Antibody mutations at the surface of CutA

The binder covers a largely acidic surface of CutA, a divalent-cation tolerance protein from the FCB group of bacteria. The site takes in parts of the helices, the neighboring loops and strands bearing aromatic side chains. No binder described here has been made or assayed; all structures and binding effects are predictions.

Target sequence: MSETGVHLVYSTTASEEEAAGIARVVVEERLAACANIIPTIRSIYRWQNKVEDDHEALLFLKTQSDCVPALISRIQTLHTYELPDIIALPLERGYQPYLDWVIDNTGSP

Starting antibody Fv: VH: QVQLVQSGAEVKKPGASVKVSCKASGYNFTKYYWHWVRQAPGQGLEWIGEFLPPLDLANYNEKFKSKATMTVDTSTNTAYMELSSLRSEDTAVYYCASIRYGFGSLKDNYWGQGTLVTVSS VL: DIQMTQSPSSLSASVGDRVTITCSASSSVRTLYWYQQKPGKAPKLLIYDTHKLMSGVPSRFSGSGSGTDYTFTISSLQPEDIATYYCQQYSSSSYTFGQGTKVEIK

A model of the two together, with the target as the first chain:
Amino acid sequence: MSETGVHLVYSTTASEEEAAGIARVVVEERLAACANIIPTIRSIYRWQNKVEDDHEALLFLKTQSDCVPALISRIQTLHTYELPDIIALPLERGYQPYLDWVIDNTGSP
Amino acid sequence: QVQLVQSGAEVKKPGASVKVSCKASGYNFTKYYWHWVRQAPGQGLEWIGEFLPPLDLANYNEKFKSKATMTVDTSTNTAYMELSSLRSEDTAVYYCASIRYGFGSLKDNYWGQGTLVTVSS
Amino acid sequence: DIQMTQSPSSLSASVGDRVTITCSASSSVRTLYWYQQKPGKAPKLLIYDTHKLMSGVPSRFSGSGSGTDYTFTISSLQPEDIATYYCQQYSSSSYTFGQGTKVEIK
Repeated sequence: MSETGVHLVYSTTASEEEAAGIARVVVEERLAACANIIPTIRSIYRWQNKVEDDHEALLFLKTQSDCVPALISRIQTLHTYELPDIIALPLERGYQPYLDWVIDNTGSP
Repeated sequence: QVQLVQSGAEVKKPGASVKVSCKASGYNFTKYYWHWVRQAPGQGLEWIGEFLPPLDLANYNEKFKSKATMTVDTSTNTAYMELSSLRSEDTAVYYCASIRYGFGSLKDNYWGQGTLVTVSS
Repeated sequence: DIQMTQSPSSLSASVGDRVTITCSASSSVRTLYWYQQKPGKAPKLLIYDTHKLMSGVPSRFSGSGSGTDYTFTISSLQPEDIATYYCQQYSSSSYTFGQGTKVEIK
């Protein structure tokens, strides 16, 4: 479990619009409190015995730890990739009023 | 084999609407990006918009936001584009296209054969 | 919206010639795609992500560039390369085609 009770969730998408679409859904459903999007990143990775060099969008989401399993499942359903990267990182420390805001805006009201 | 098959040619009068279909066969296309592109006679290619079925998300070229409506019926693997308030300048061949990514890299790119829509009095 | 300007709008060259088409964007774009369209046919994607060839595309085709300036090259023009070529950018979930370049054999 994270010491703060808050996680950062990381995913990449083929387009900024896909990232924004996922973000809107999960924020509206209170699975995440907020999303940040980097419209373009350069991705270098091994795929089917070849090193690829592509452009993607980056999606960061902030949520309470209890929401992480449901958030991962929801992103997977909405994502278009054959093998989507959906990675959760527990947060050790942060500005407490902001962390409290993340918790207040996720899960059941 | 994988194909995108579009509905047949249409002749319409100004002010009418038309709905073009694009049926995918060979695979389940529910996780594909769908695009619509048009080409007026003797002219270049013009992107109309894209549709992402899992998100039920349409993203339109600003020029076409009030002209075109894109939908996908995932149960039949069929994309639709409806054009409203047709004018003579809407006369064009309309193409559908589908794209899928494996991870960050392009996996599939398919095009339909095109549908001629003629708008004349 | 980002405007894409291709140059030239048409060209005529001999079999074996090197053909170069340029595409300029009104502002920086992430990457460029190049399409070939033969008369009466749907466009065919030749090059994605600026320089990557689609499977089955001959090695005489190539692409390069970054930012606002991009180049498509046919190293040795063949009779079957008669077509119109289009660049396409993707930026901010907006796709824009260049106006096309018609390539003919002298």

Numbering is sequential along each chain. Binder residues are marked heavy or light, and all others belong to the target. Each candidate is compared with the reference, the best design so far, and its mutations are carried forward only if it does better.

1. Is the candidate with heavy Leu55Val and light Arg30Lys predicted to bind worse than the reference? Yes, worse. In CDR-H2, heavy Leu55 lies against target Glu18, Gly21, Ile22 and Leu78, and the shorter valine no longer reaches Glu18. In CDR-L1, the lysine only grazes Thr40, where the arginine rested. Heavy Gly102 also loses its backbone hydrogen bond to Leu83. Either mutation could be responsible.

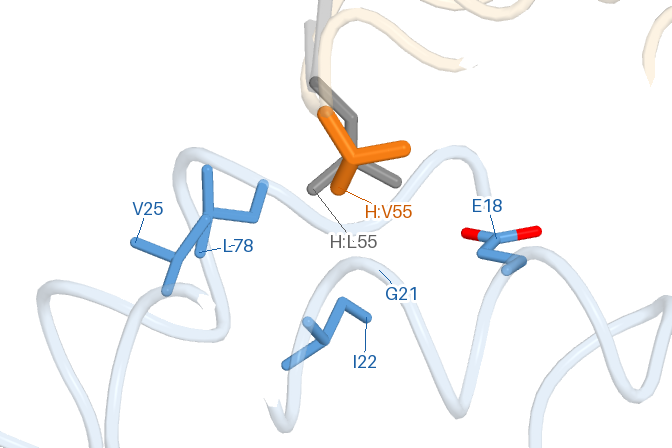
Heavy Leu55Val, with the old side chain in gray, the new one in orange, and target Glu18, Gly21, Ile22 and Leu78 in blue. These views use one predicted model apiece and draw its polar contacts as dashes; the text counts only contacts that most of the models share.

2. Tell me if heavy Asn59Gln, heavy Arg100Leu and light Arg30Leu compromise predicted binding. Yes, severely. The complex cannot be modelled reliably, so the new contacts are unknown. Heavy Arg100, in CDR-H3, hydrogen-bonds to the backbone of target Thr80, which a leucine side chain cannot do. Removing two positive charges may also hurt against an acidic surface, whereas heavy Asn59 has only a marginal contact with Glu17 to lose.

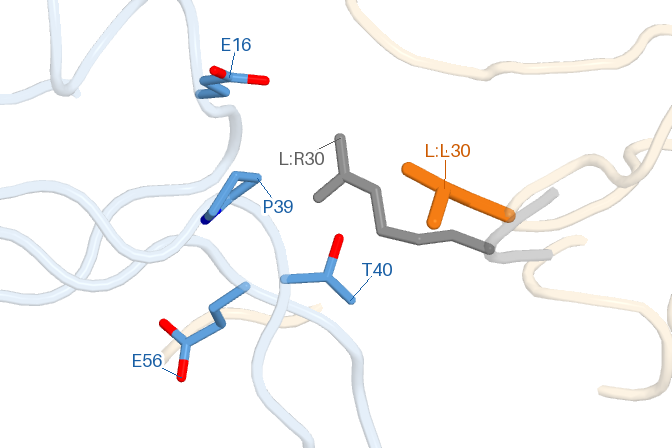
Light Arg30Leu near target Glu16, Pro39 and Thr40.

3. Do heavy Lys31Gln and light Arg30Gln weaken or strengthen the modelled association with the target? They weaken it greatly, leaving no trustworthy structure. Heavy Lys31, in CDR-H1, hydrogen-bonds to the backbone of target Gln76, Thr77 and His79, at the end of a helix. Exposed carbonyls there suit a positive charge, so neutral glutamine may be a poor substitute, though the light-chain mutation could contribute.

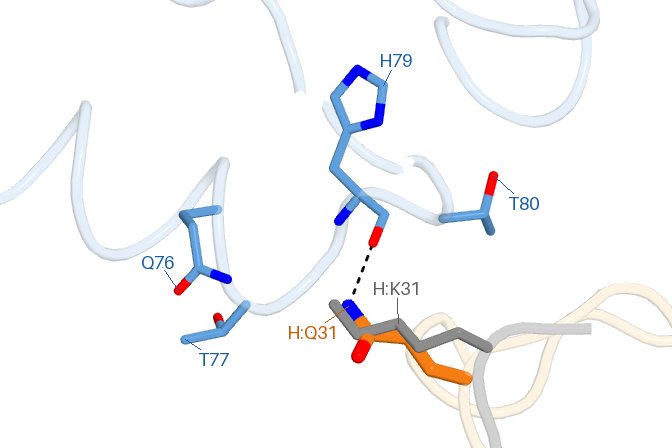
Heavy Lys31Gln beside target Gln76, Thr77, His79 and Thr80.

4. Is the candidate with heavy Leu52Ile, heavy Arg100Lys and light Ser92Asn expected to bind worse than the reference? No, better, and it becomes the reference. Heavy Lys100 keeps the backbone hydrogen bond to target Thr80 and adds a salt bridge to Glu82. Heavy Ile52 meets Glu18 as the leucine did, and light Asn92 stays peripheral. The salt bridge plausibly outweighs losses nearby, including heavy Gly102's bond to Glu82, but no mutation is tested alone.

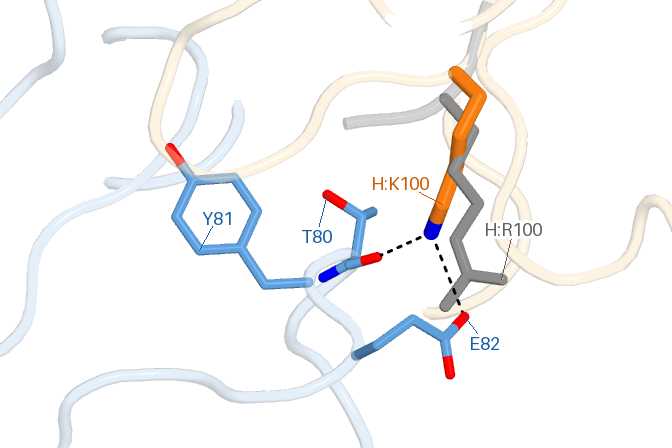
Heavy Arg100Lys with target Thr80, Tyr81 and Glu82.

5. Can you tell whether heavy Tyr33Ile, heavy Gly104Ala and light Arg30Gly compromise predicted binding? They do. Heavy Tyr33, in CDR-H1, hydrogen-bonds to target Ser15 and Glu18 and leans on Thr80; isoleucine retains only the Thr80 contact. Heavy Ala104 trades a backbone bond to Tyr81 for packing against Tyr45 and Glu56, and light Gly30 gives up Thr40. Losing the ring's reach is one likely cost.

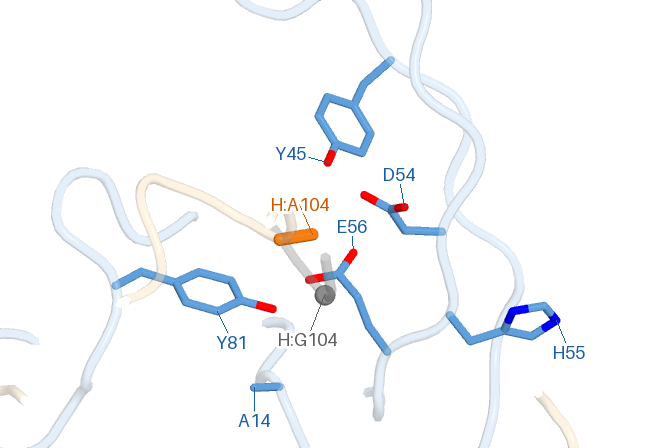
Heavy Gly104Ala among target Tyr45, Glu56 and Tyr81.

6. Do heavy Lys31His and heavy Tyr33Leu weaken or strengthen the computed association? They weaken it sharply. The histidine abandons the backbone of target Gln76 and His79, bonding instead to that of Thr80 and touching Glu82. The leucine finds no stable partner. Both CDR-H1 attachments are disturbed, probably because neither replacement has the reach or polar tip of the original.

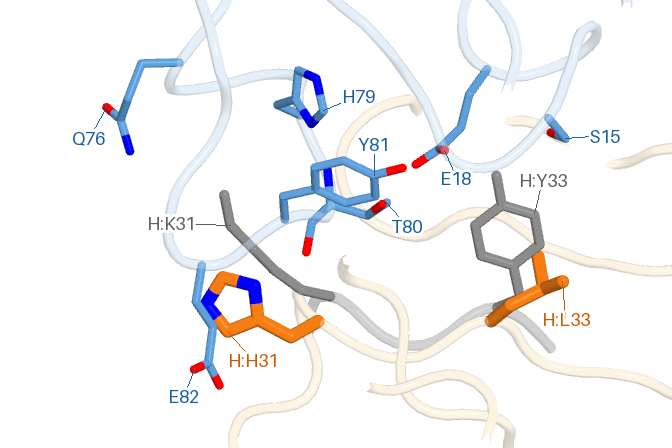
Heavy Lys31His and Tyr33Leu near target Ser15, Glu18, Gln76, His79 and Thr80.

7. Is the candidate with heavy Asn59Ala and heavy Lys100Leu predicted to bind worse than the reference? Yes, worse. The alanine loses the asparagine's contact with target Glu17, and the leucine loses both the Thr80 hydrogen bond and the Glu82 salt bridge. New backbone bonds from heavy Ser105 do not compensate. Both candidates with leucine at heavy 100 suffer, which suggests this site wants a positive hydrogen-bond donor.

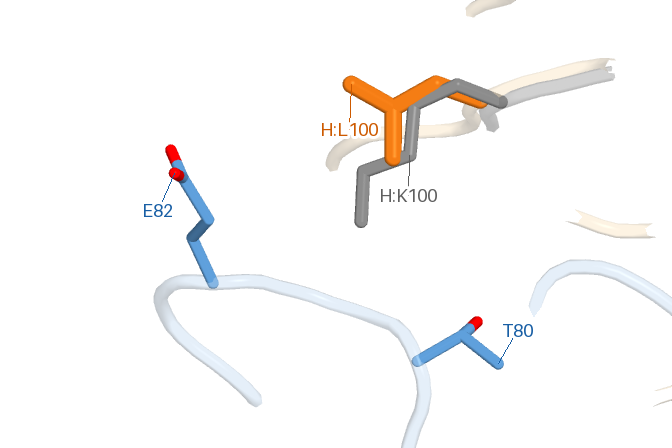
Heavy Lys100Leu facing target Thr80 and Glu82.

8. Tell me if heavy Gly104Arg and light Arg30Asp compromise modelled binding. No, it is about the same, so the reference stands. Heavy Arg104 bonds through its backbone to target Tyr45 rather than Tyr81 and lies against Trp47, which heavy Phe103 stops touching. Light Asp30 keeps the Thr40 and His55 contacts and adds a hydrogen bond to Thr40. A positive charge at light 30 therefore seems dispensable.

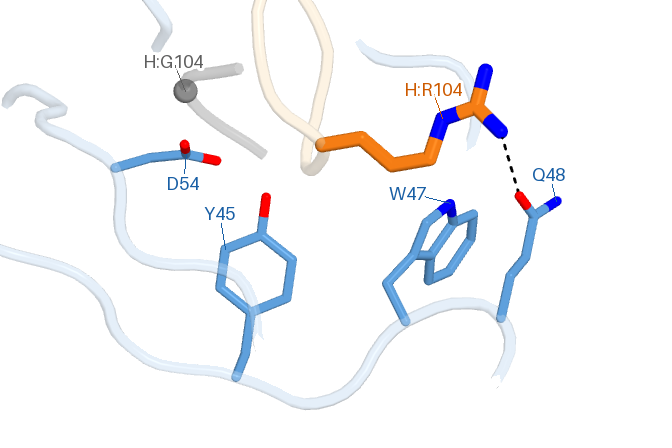
Heavy Gly104Arg near target Tyr45 and Trp47, with the old binder laid onto the new pose.

9. Do heavy Tyr101Asp and heavy Gly104Lys weaken or strengthen the predicted association? They weaken it. Heavy Tyr101 rests on target Ala14, which the aspartate scarcely reaches. Heavy Lys104 touches Trp47 but loses the backbone bond to Tyr81, and heavy Lys31 lets go of Gln76. Since arginine at heavy 104 is tolerated, suspicion leans toward trading a ring for an acid on an already acidic surface.

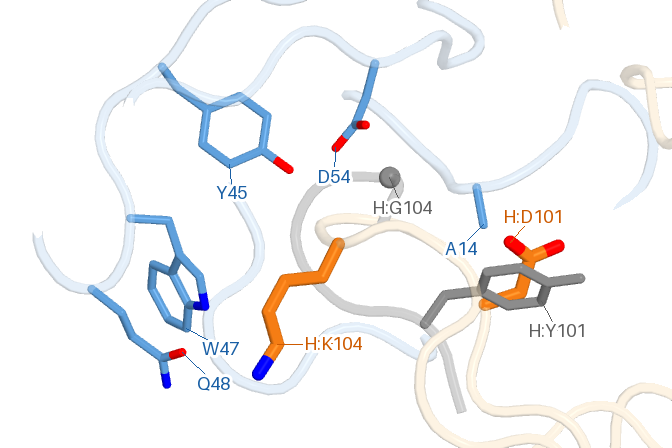
Heavy Tyr101Asp and Gly104Lys near target Ala14, Tyr45 and Trp47, with the old binder laid onto the new pose.

10. Is the candidate with heavy Leu55Tyr and heavy Gly102Tyr expected to bind worse than the reference? Yes, far worse. Heavy Tyr55 keeps the leucine's contacts and adds hydrogen bonds to target Glu18 and the Leu78 backbone, while heavy Tyr102 gains contact with Glu82. Yet heavy Ile52, Pro54 and Asn59 lose their contacts with Glu18, Thr80 and Glu17, respectively. The rings may push CDR-H2 out of place, though the contacts hardly explain so large a drop.

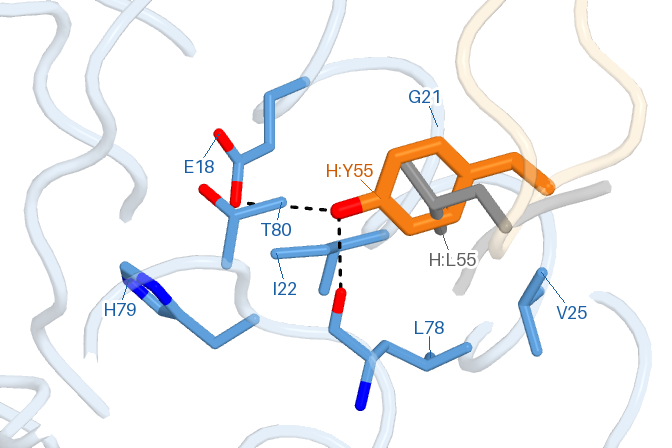
Heavy Leu55Tyr among target Glu18, Gly21, Ile22 and Leu78.

11. Can you tell whether heavy Tyr33Asp and heavy Gly104Ala compromise computed binding? They do, badly, and no dependable binding arrangement emerges. Aspartate would replace the ring spanning target Ser15 and Thr80 with a short, negative side chain near Glu18, so repulsion is plausible. The alanine may also restrict a backbone that bonds to Tyr81.

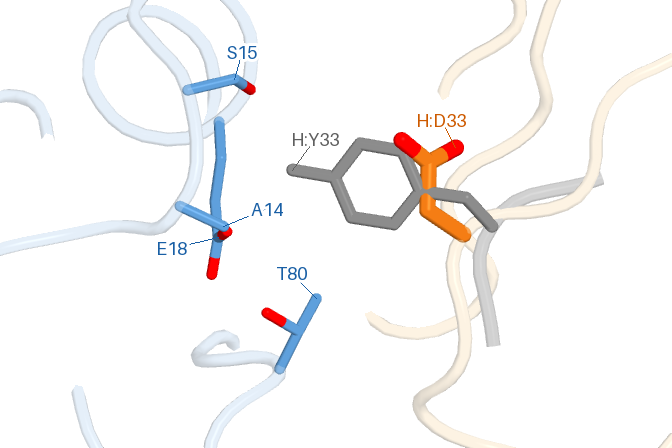
Heavy Tyr33Asp near target Ala14, Ser15, Glu18 and Thr80.

12. Do heavy Tyr33Phe, heavy Leu57Arg and heavy Ser105Lys weaken or strengthen the modelled association? They do neither appreciably, and are not kept. Phenylalanine loses the hydrogen bonds to target Ser15 and Glu18 but lies against Ala14, Glu18 and Thr80. Heavy Arg57 leaves Glu17 and approaches the like-charged Arg24, while heavy Lys105 swaps a hydrogen bond to Asp54 for a salt bridge to Glu52. The ring at heavy 33 may matter more than its hydroxyl, although new bonds from light Tyr90 and Asn92 could mask a cost.

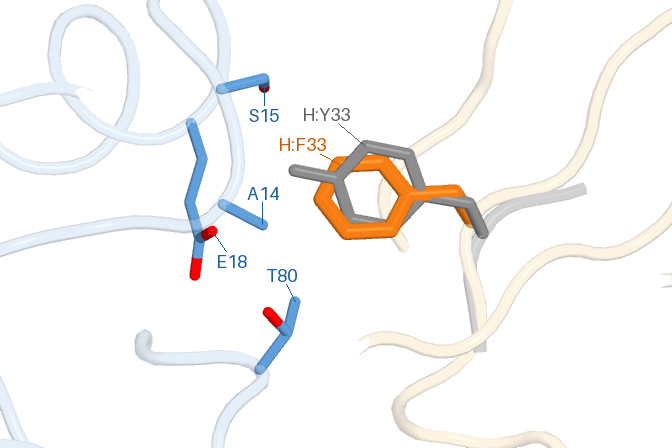
Heavy Tyr33Phe with target Ala14, Ser15, Glu18 and Thr80.

13. Is the candidate with heavy Tyr33Asn and heavy Gly104Tyr predicted to bind worse than the reference? Yes, much worse, and its placement on the target is uncertain. Asparagine can form hydrogen bonds but probably cannot span target Ser15, Glu18 and Thr80 as the ring does. A rigid tyrosine at heavy 104 may also crowd the loop near Tyr81.

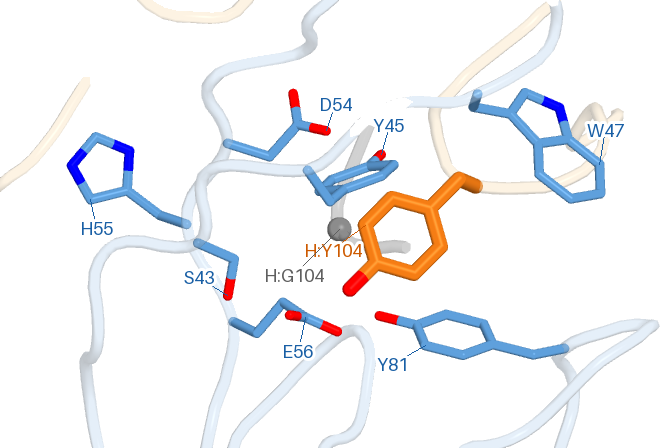
Heavy Gly104Tyr near target Tyr45, Trp47 and Tyr81, with the variant laid onto the earlier design's pose.

14. Tell me if heavy Leu55Val and light Lys52Arg compromise expected binding. No, it is essentially intact, and the reference is unchanged. Valine again loses target Glu18, which heavy Tyr33 now packs against. In CDR-L2, the arginine exchanges the lysine's Asp54 salt bridge and Asp53 backbone bond for equivalents with Glu52 and Val51, but nears the positive Lys50. Valine's effect thus appears small or dependent on accompanying changes.

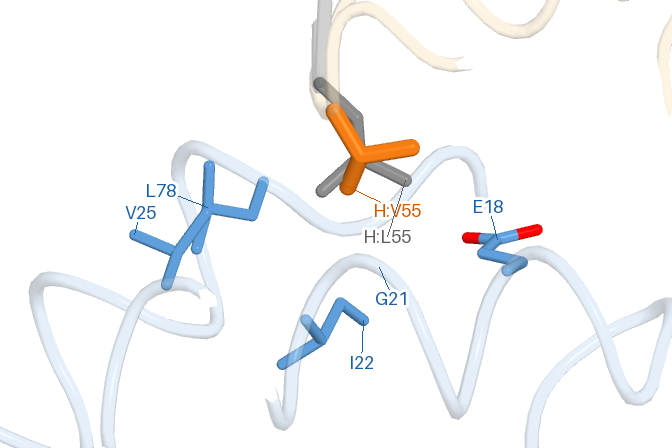
Heavy Leu55Val beside target Glu18, Gly21, Ile22 and Leu78.

15. Do heavy Gly102Gln and heavy Ser105Arg weaken or strengthen the predicted association? They strengthen it, and this candidate becomes the reference. Where glycine only brushed target Tyr45 and Tyr81, glutamine fits against Trp47, Tyr81 and Leu83 and hydrogen-bonds to the backbone of Glu82 and Leu83. Heavy Arg105 gives up the serine's bond to Asp54 and lies against Glu52. A flexible, polar side chain may fill the space at heavy 102 better than tyrosine, though the two mutations share the credit.

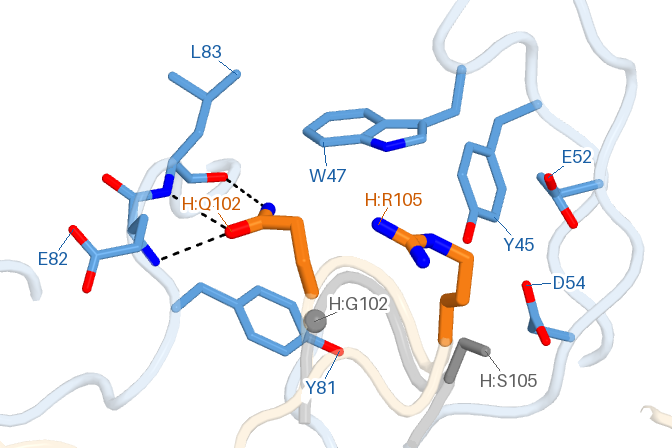
Heavy Gly102Gln and Ser105Arg with target Trp47, Glu52, Tyr81, Glu82 and Leu83.

16. Is the candidate with heavy Tyr33Trp and heavy Phe103Trp modelled to bind worse than the reference? Yes, worse. Heavy Trp33 keeps the packing but hydrogen-bonds to target Thr80 instead of Ser15 and Glu18. Heavy Trp103 stays among Tyr45, Trp47 and Tyr81 and adds a bond to the Leu83 backbone, but loses Asp85. Heavy Gln102 stops packing against Trp47 and Leu83, and heavy Ile52 leaves Glu18, suggesting that the larger rings displace their neighbors.

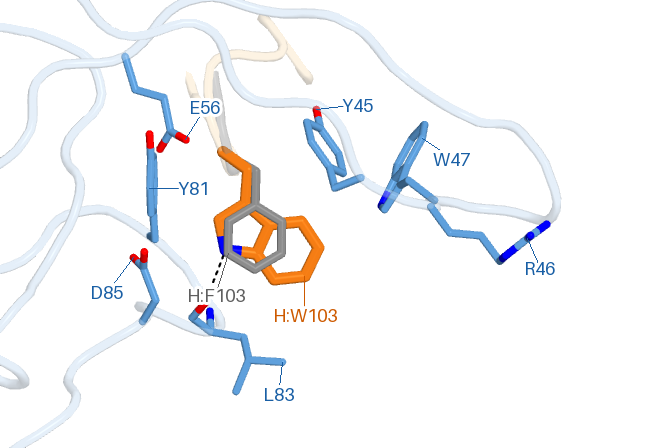
Heavy Phe103Trp among target Tyr45, Trp47, Tyr81, Leu83 and Asp85.

17. Can you tell whether light Arg30Gln and light Thr31Arg compromise predicted binding? They don't; they strengthen it, and both are carried forward. Light Gln30 loses the hydrogen bond to target Thr40, but light Arg31 reaches the Ala14 backbone, where threonine had no lasting contact. Heavy Gly104 shifts its backbone bonding from Tyr81 to Tyr45 and Asp54. The positive charge may be better placed one residue along. This result also points toward heavy Lys31Gln as the problem in candidate 3.

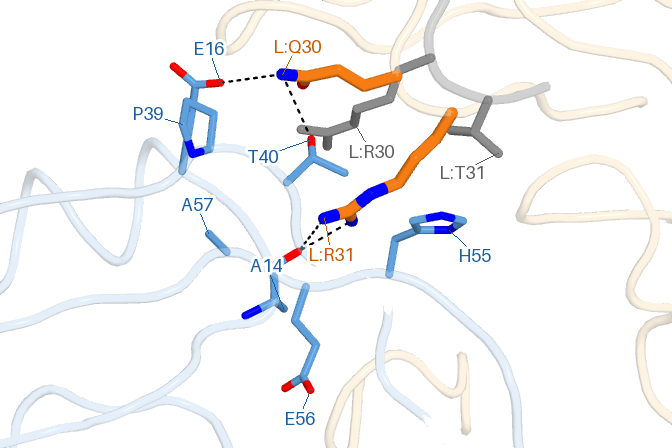
Light Arg30Gln and Thr31Arg near target Ala14, Glu16, Pro39 and Thr40.

Candidate 17 is the best overall, with a confidently modelled interface and far better predicted binding than the starting design. It carries heavy Leu52Ile, Arg100Lys, Gly102Gln and Ser105Arg, and light Arg30Gln, Thr31Arg and Ser92Asn.

Final antibody Fv: VH: QVQLVQSGAEVKKPGASVKVSCKASGYNFTKYYWHWVRQAPGQGLEWIGEFIPPLDLANYNEKFKSKATMTVDTSTNTAYMELSSLRSEDTAVYYCASIKYQFGRLKDNYWGQGTLVTVSS VL: DIQMTQSPSSLSASVGDRVTITCSASSSVQRLYWYQQKPGKAPKLLIYDTHKLMSGVPSRFSGSGSGTDYTFTISSLQPEDIATYYCQQYSNSSYTFGQGTKVEIK

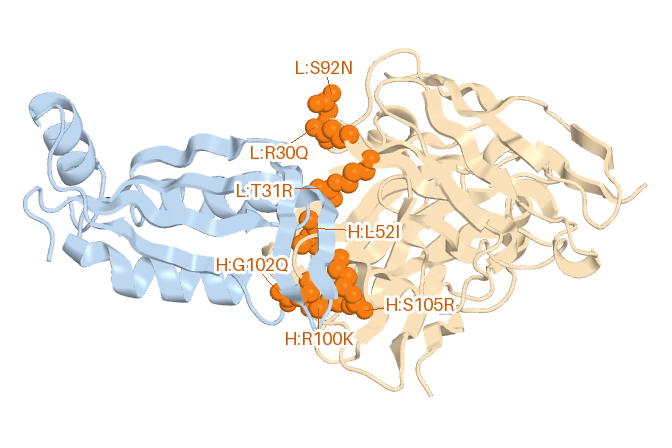
The whole final complex, with the target in pale blue, the binder in pale orange and the side chains that differ from the start as orange spheres.

What does this target want from a binder? On the helical side, the predictions favor lysine at heavy 31 for the Gln76 and His79 backbone, tyrosine or perhaps phenylalanine at heavy 33 between Ala14, Glu18 and Thr80, and an aliphatic residue at heavy 55 against Ile22 and Leu78. In CDR-H3, they favor lysine at heavy 100 beside Thr80 and Glu82, tyrosine at 101 on Ala14, glutamine at 102 for the Glu82 and Leu83 backbone, and phenylalanine at 103 among Tyr45, Trp47 and Tyr81. Glycine suffices at heavy 104, where the backbone makes the hydrogen bonds.

Positive side chains are favored where they find a partner: heavy Arg105 and light Lys52 at Glu52 and Asp54, heavy Lys107 at Glu82, and light Arg31 at the Ala14 backbone. Light 30 is comparatively forgiving. Although every mutation comes paired with others, the predictions argue against nonaromatic residues at heavy 33, replacing heavy Lys31, leucine at heavy 100, aspartate at heavy 101, and adding bulky rings where they may displace neighboring contacts.